Mutating a nanobody against a bacterial CinA domain

The nanobody covered a largely helical surface of a bacterial CinA C-terminal domain-containing protein, where a nonpolar patch of proline, leucine and valine lay among acidic residues and arginines. All structures and binding outcomes here were predicted by modeling, and none was measured.

Target sequence: MADRVIRNLAERLGAAFSGAKITLAVAESCTGGSLCAAITEIPGSSVYFLGGVVAYHNEVKTRELGVPEELIRSVGAVSEPAAIALADGVRRRFGADAGVGVTGIAGPGGGSPEKPVGTVCLGISADGVRHSGRRKFSGDRESVRGQAVAWALTELLLRVRAVGGETK

Starting nanobody: EVQLVESGGGLVQPGRSLTLSCAASGFTSDGDFDGWYRQAPGKQRELVAAIWYGSTYYADSVKGRFTISRDNAKNSIYLQMNSLRPEDTALYYCARLPIGRSSWRSLVWGQGTQVTVSS

Predicted starting complex, target first:
């Protein structure tokens, strides 16, 4: 089920990004590279997909993507501001038209009352456009990660339509 | 040594606007983290807005009302505060964390400027 949904979303994403001639870079944390893997599963993804960073440890977020350690200290690594900062950072690092950042708590541990296991934050950055969200996904670690990937692909697809031809 | 000096605070009525300025004495890098913090009486200091590489952050309580900006040529950081509320009453601080990867770096703070919103 999830693999078919994810593959379908990735196919549609590739068509939309390639058609709009918009490039993409990816920053992942809790998804561990699964978003990049889903994108590259589709032949021809190199037309639009420049690459990604698995910024798993907080110091990697700062060192590789320029996410300020003070921001992480202030709002946490699992937060919409951190996800936007990841998106901004990876976009800047790769020179991409769009960036996406995914950070969250896949479990089974690592949650808190304020940010329970299954909490995932997403940020999307493009020229003059910033989008973010937060969701709580149910299920085990594998299920949380898969839902996060599907969600990221869905939101990217909605945003590339907005950038490339919003209300034409 | 970088020094930060805030100005622009004052007493204003609810619904009005203020612009805070922070003058930096040293060189400004695009990657420096510059933040506006505030501390109301009896409360902890909180990050209100920040800017680095043109990216911005706003606390939920001020989102849509406050705008941070930075002019690197003038070594100045600004906070435009619109639709002010009594809850915005606080001592406002400018702070900088210069770009770098060393954990021995610490925030450089200004002296603060008072904003009081009351009828």
């Amino acid at each position: 089920m999830a693999d078919r949904v994810i593959r379908n979303l990735a196919e549609r994403l590739g068509a939309a990004f390639s058609g709009a001639k918009i490039t993409l870079a990816v920053a992942e944390s809790c998804t561990g590279g699964s978003l990049c893997a889903a994108i590259t599963e589709i032949p021809g993804s190199s037309v639009y997909f420049l690459g990604g960073v698995v910024a798993y440890h907080n110091e990697v977020k700062t060192r590789e993507l320029g996410v300020p350690e003070e921001l992480i200290r202030s709002v946490g690594a699992v937060s919409e501001p951190a996800a936007i900062a990841l998106a901004d950072g990876v976009r800047r690092r790769f020179g991409a038209d769009a960036g996406v950042g995914v950070t969250g708590i896949a479990g089974p541990g690592g949650g808190s009352p304020e940010k329970p296991v299954g909490t995932v934050c997403l940020g999307i950055s493009a020229d003059g456009v910033r989008h973010s969200g937060r969701r709580k996904f149910s299920g085990d670690r594998e299920s949380v990660r898969g839902q996060a990937v599907a969600w990221a692909l869905t939101e990217l697809l909605l945003r590339v339509r907005a950038v490339g031809g919003e209300t034409k | 040594e970088v020094q930060l000096v805030e100005s622009g605070g004052g007493l204003v009525q609810p619904g009005r606007s203020l612009t805070l300025s922070c003058a930096a004495s040293g060189f400004t890098s695009d990657g420096d983290f510059d933040g506006w913090y505030r501390q109301a009486p009896g409360k902890q200091r909180e990050l209100v807005a920040a800017i680095w590489y043109g990216s911005t952050y706003y606390a939920d309580s001020v989102k849509g009302r406050f705008t941070i900006s930075r002019d690197n040529a003038k070594n100045s950081i600004y906070l435009q505060m619109n639709s002010l509320r009594p809850e915005d009453t606080a001592l406002y601080y400018c702070a900088r964390l210069p770009i770098g990867r060393s954990s021995w770096r610490s925030l450089v703070w200004g002296q603060g400027t008072q904003v009081t919103v009351s009828s």

Residues are numbered sequentially along each chain, not by an antibody scheme. Each trial added a mutation to the reference, the best design up to that point.

1. When S102V was introduced into the binder, predicted binding stayed about the same. Ser102, in CDR3, only grazed target Glu69, and valine did likewise. With so little contact, trading a hydroxyl for a small nonpolar group probably mattered little. The starting design remained the reference.

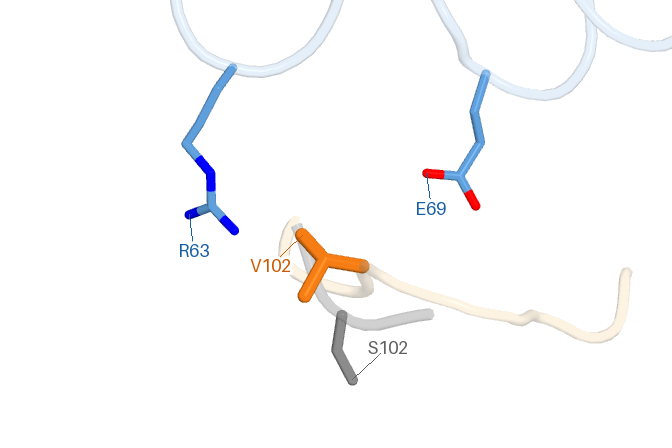
S102V beside target Arg63 and Glu69, with the old side chain gray, the new one orange and target residues blue. The close-ups each come from a single predicted structure, whose polar contacts are dashed; some don't hold up in repeat predictions, and the text doesn't count them.

2. The predicted affinity of the R101K variant, set against the reference, came out ahead. Arg101 in CDR3 had rested against target Arg63, bringing like charges together, whereas lysine made no lasting contact. Elsewhere, binder Ser103 gained a backbone hydrogen bond to target Glu69 and binder Trp104 met target Arg73, while binder Leu97 left Glu69. Easing the repulsion may have let the loop settle differently. R101K was carried forward.

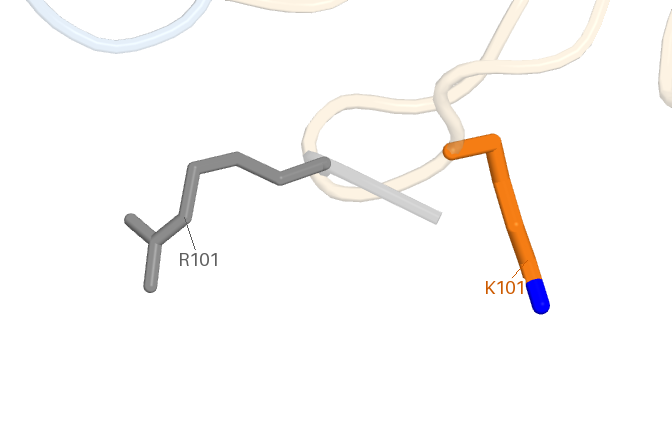
R101K, with the old binder laid onto the new pose.

3. G100L likely made a poorer binder than the reference. Neither residue at this CDR3 position held on to the target, but the contacts of binder Ser103 with target Glu69 and binder Trp104 with target Arg73 disappeared. Glycine allows backbone shapes that leucine disfavors, so the cost may have come through loop geometry. Gly100 stayed.

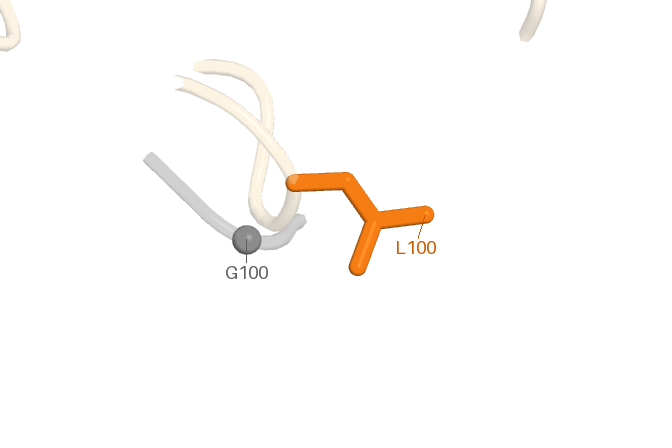
G100L, with no target residue near enough to draw.

4. Versus the reference, the Y57F variant was predicted to bind far more weakly. Tyr57 in CDR2 lay against target Leu71, Val75 and Pro81, and phenylalanine touched the same residues. The missing hydroxyl apparently mattered, but the contacts did not explain why. Tyrosine was retained.

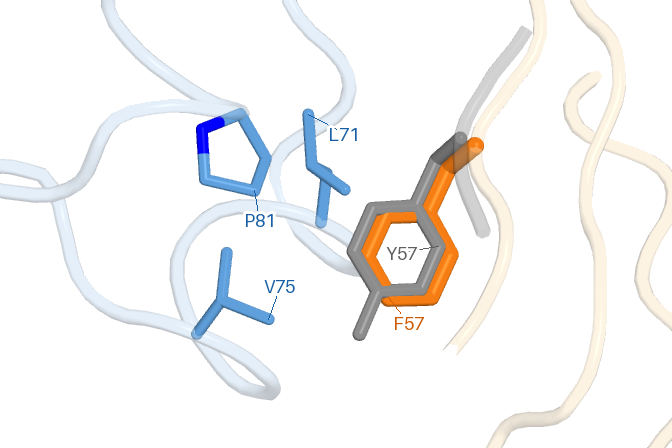
Y57F with target Leu71, Val75 and Pro81.

5. With S102Y, modeled binding suffered. Where the CDR3 serine had merely brushed target Glu69, tyrosine leaned on target Thr62 and Arg63, and the binder's framework Leu47 reached target Ser74. The added contact brought no benefit, perhaps because a bulky ring suited this polar edge poorly. The reference was unchanged.

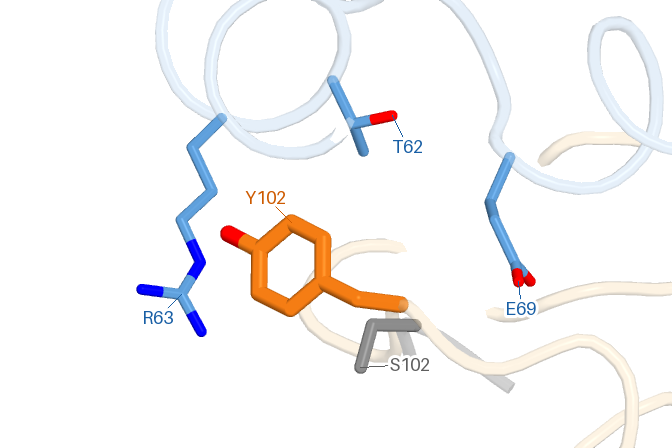
S102Y with target Thr62, Arg63 and Glu69.

6. When S55Q was introduced, predicted binding weakened sharply. Ser55 in CDR2 had nestled against target Asp88 and hydrogen-bonded to it, but the glutamine variant could not be placed reliably on the target. Glutamine can also form hydrogen bonds, so its greater length was the likely problem. Serine was kept.

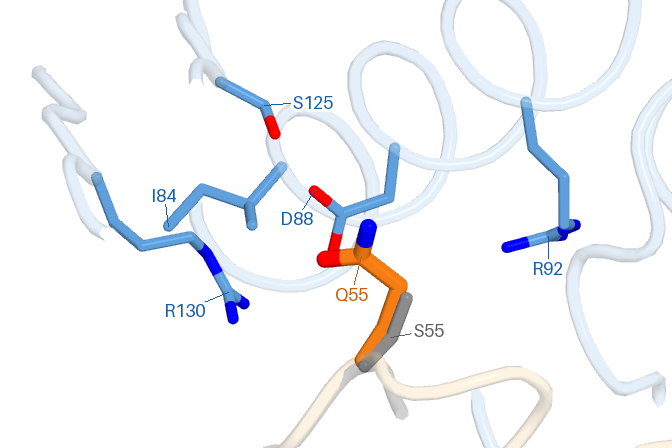
S55Q laid onto the earlier pose, with target Ile84, Asp88, Arg92, Ser125 and Arg130.

7. The computed affinity of the Y57M variant came out far behind the reference. Methionine kept this CDR2 position against target Leu71 and Pro81 but lost Val75. New contacts from binder Phe33 to target Leu71 and binder Leu47 to target Ser74 did not compensate. Together with Y57F, this suggested that the site preferred the whole tyrosine, ring and hydroxyl, which stayed.

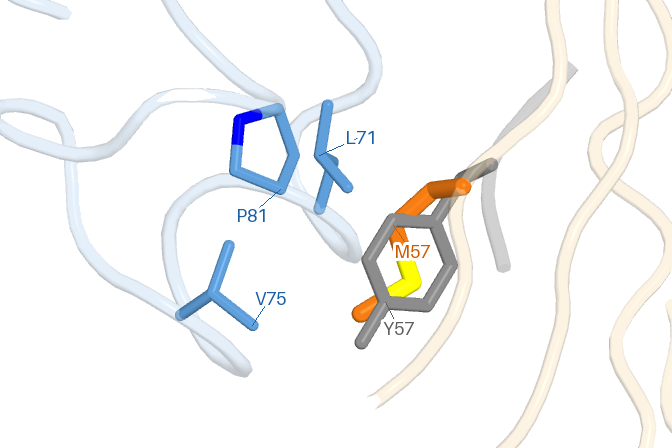
Y57M with target Leu71, Val75 and Pro81.

8. S103Y likely gave a poorer binder than the reference. The backbone hydrogen bond from CDR3 Ser103 to target Glu69 was lost, tyrosine only skimmed target Arg63 and Glu69, and binder Trp104 parted from target Arg73. A larger side chain can disturb even a backbone bond by shifting its loop, as may have happened here. The mutation was dropped.

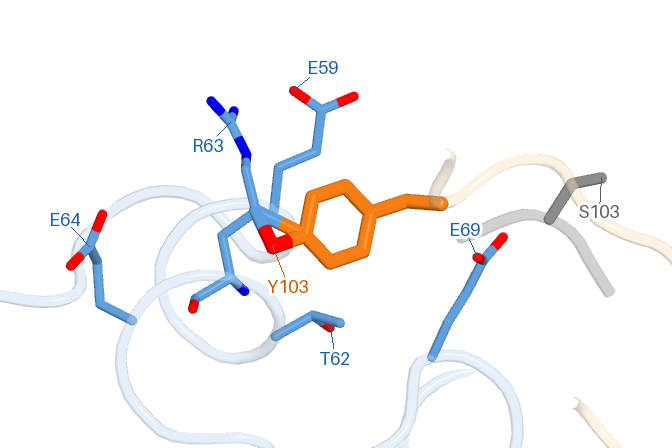
S103Y, with the old binder laid onto the new pose near target Glu59, Thr62, Arg63, Glu64 and Glu69.

9. The T56D variant and the reference were predicted to bind about equally. Thr56 in CDR2 made a backbone hydrogen bond to target Arg130, and aspartate formed a salt bridge with it instead. The exchange may have been even because charges give up favorable contact with water when they pair. The reference kept threonine.

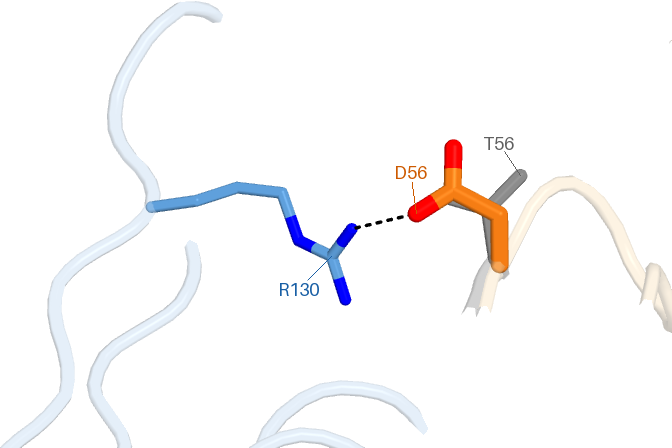
T56D with target Arg130.

10. In the case of F33V, predicted binding suffered badly. Phe33 in CDR1 had rested on target Pro68 and Glu70, and the valine variant yielded no trustworthy pose. Aromatic rings stack well on proline, and valine was probably too short to cover that surface. Phenylalanine stayed.

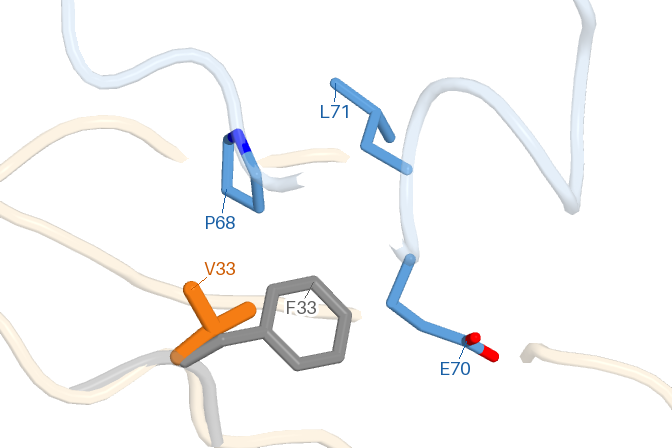
F33V laid onto the earlier pose, with target Pro68, Glu70 and Leu71.

11. When F33W was introduced, modeled binding weakened greatly. Tryptophan preserved the aromatic character that Phe33 presented to target Pro68 and Glu70, yet the binder's placement became uncertain. Since both a smaller and a larger side chain fared badly, this CDR1 site seemed to select for size and shape. The reference stood.

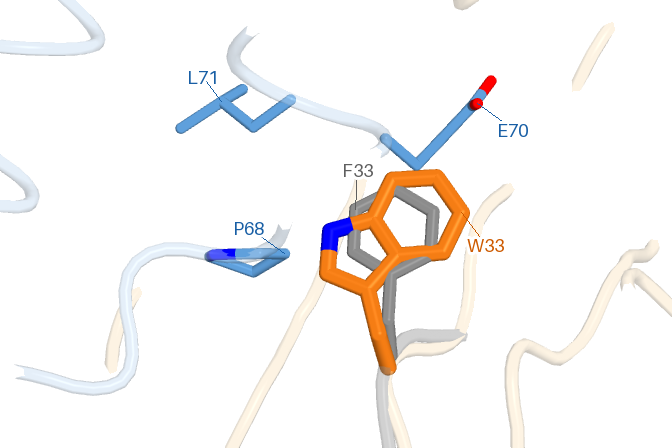
F33W laid onto the earlier pose, with target Pro68, Glu70 and Leu71.

12. The predicted affinity of the W52M variant fell far behind the reference. Trp52 in CDR2 had covered target Pro68, Leu71 and Ala85. With methionine, the binder adopted a different pose, in which this residue met target Glu80 and Pro81. The broad, rigid ring probably anchored the binder as a flexible chain could not, and it was retained.

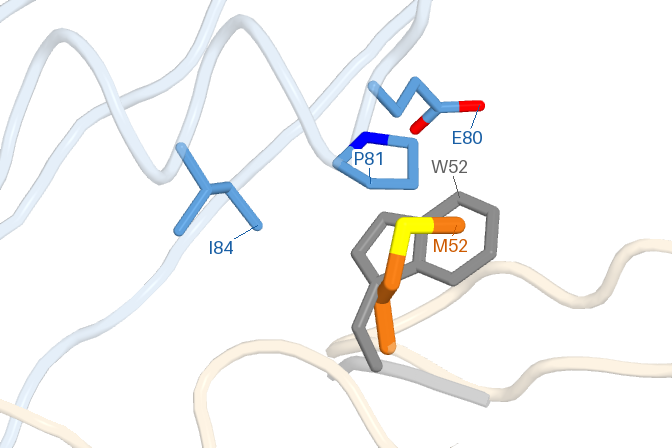
W52M, with the old binder laid onto the new pose near target Glu80, Pro81 and Ile84.

13. T56W likely made a better binder than the reference. Tryptophan kept the CDR2 backbone hydrogen bond to target Arg130 and also packed against that residue. Aromatic rings pair well with arginine's flat, charged end, which plausibly explained the gain. Binder Leu47 also touched target Ser74, though it had done so in poorer variants too. T56W joined R101K in the reference.

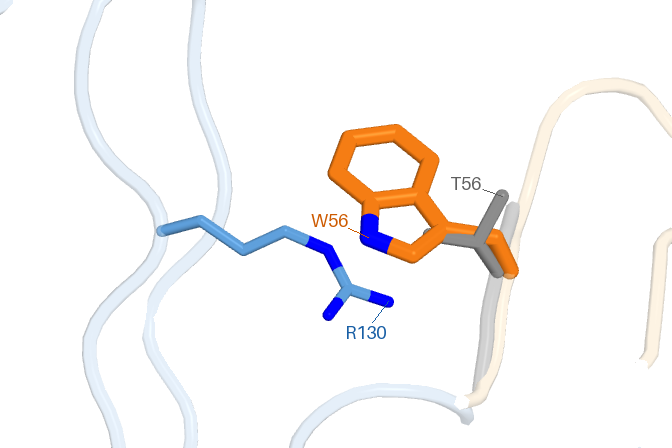
T56W with target Arg130.

14. Against the reference, the W52R variant was expected to bind much more weakly. Tryptophan had lain on target Pro68, Leu71 and Ala85, and with arginine no dependable pose emerged. As with methionine, losing the CDR2 ring probably hurt, and burying a charge on nonpolar residues would add to the cost. Trp52 remained.

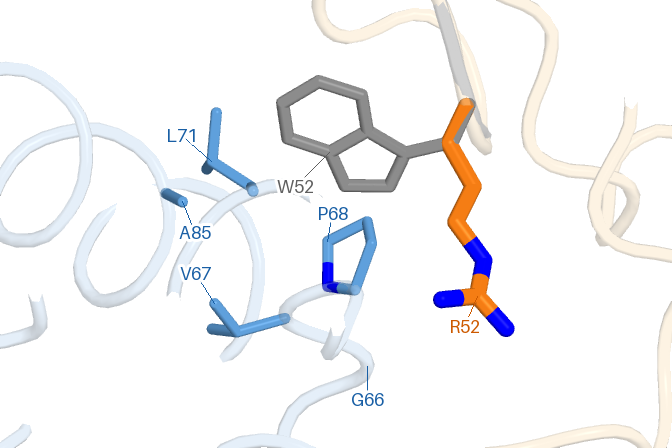
W52R laid onto the earlier pose, with target Gly66, Val67, Pro68, Leu71 and Ala85.

15. With L107D, predicted binding improved. Leu107 in CDR3 had touched target Glu70, whereas aspartate had no consistent partner. Binder Leu97 now met target Glu70, binder Ile99 met target Pro68, and binder Gly100 took over from Ser103 in making a backbone hydrogen bond to target Glu69. Binder Trp104 left target Arg73. The benefit therefore seemed indirect, arising from a rearranged loop. L107D was carried forward.

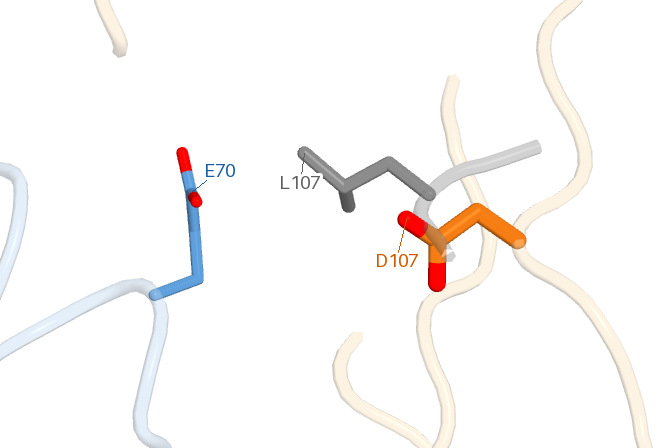
L107D with target Glu70.

16. When Y53F was introduced, computed binding stayed about the same. Both rings at this CDR2 position lay against target Arg92, suggesting that the hydroxyl was dispensable here, unlike that of binder Tyr57. The reference kept Tyr53.

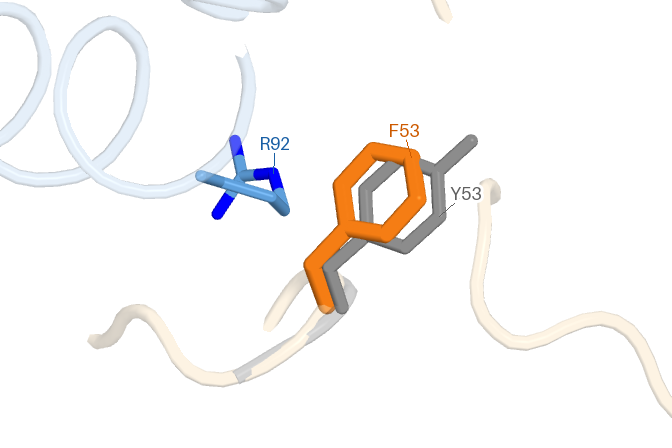
Y53F with target Arg92.

The best design overall was R101K+T56W+L107D, which had a confidently modeled interface and was predicted to bind far better than the start.

Final nanobody: EVQLVESGGGLVQPGRSLTLSCAASGFTSDGDFDGWYRQAPGKQRELVAAIWYGSWYYADSVKGRFTISRDNAKNSIYLQMNSLRPEDTALYYCARLPIGKSSWRSDVWGQGTQVTVSS

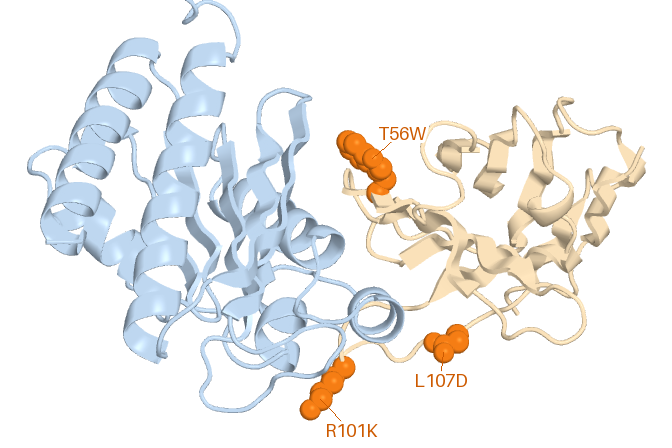
The final complex, with the target pale blue, the binder pale orange and the side chains of R101K+T56W+L107D as orange spheres.

Against this target, the predictions favored an aromatic core on the nonpolar patch: binder Phe33 on target Pro68 and Glu70, binder Trp52 on target Pro68 and Leu71, and binder Tyr57 on target Leu71, Val75 and Pro81. Beside that core, they favored a small hydrogen-bonding serine at binder position 55 for target Asp88, and rings facing the target's arginines, with tryptophan at 56 for Arg130 and either tyrosine or phenylalanine at 53 for Arg92. The binder's framework Tyr37 hydrogen-bonded to target Glu70 but was never varied.

In CDR3, the predictions favored glycine at 100, small residues at 102 and 103, aspartate at 107 and lysine at 101, which in the final model formed a salt bridge with target Glu59. Every improved design also had a backbone hydrogen bond from this loop to target Glu69. The changes to avoid, by these predictions, were arginine next to target Arg63, added bulk at binder positions 100, 102 or 103, a longer side chain at 55, and even conservative replacements of binder Phe33 or Tyr57, or loss of the ring at Trp52.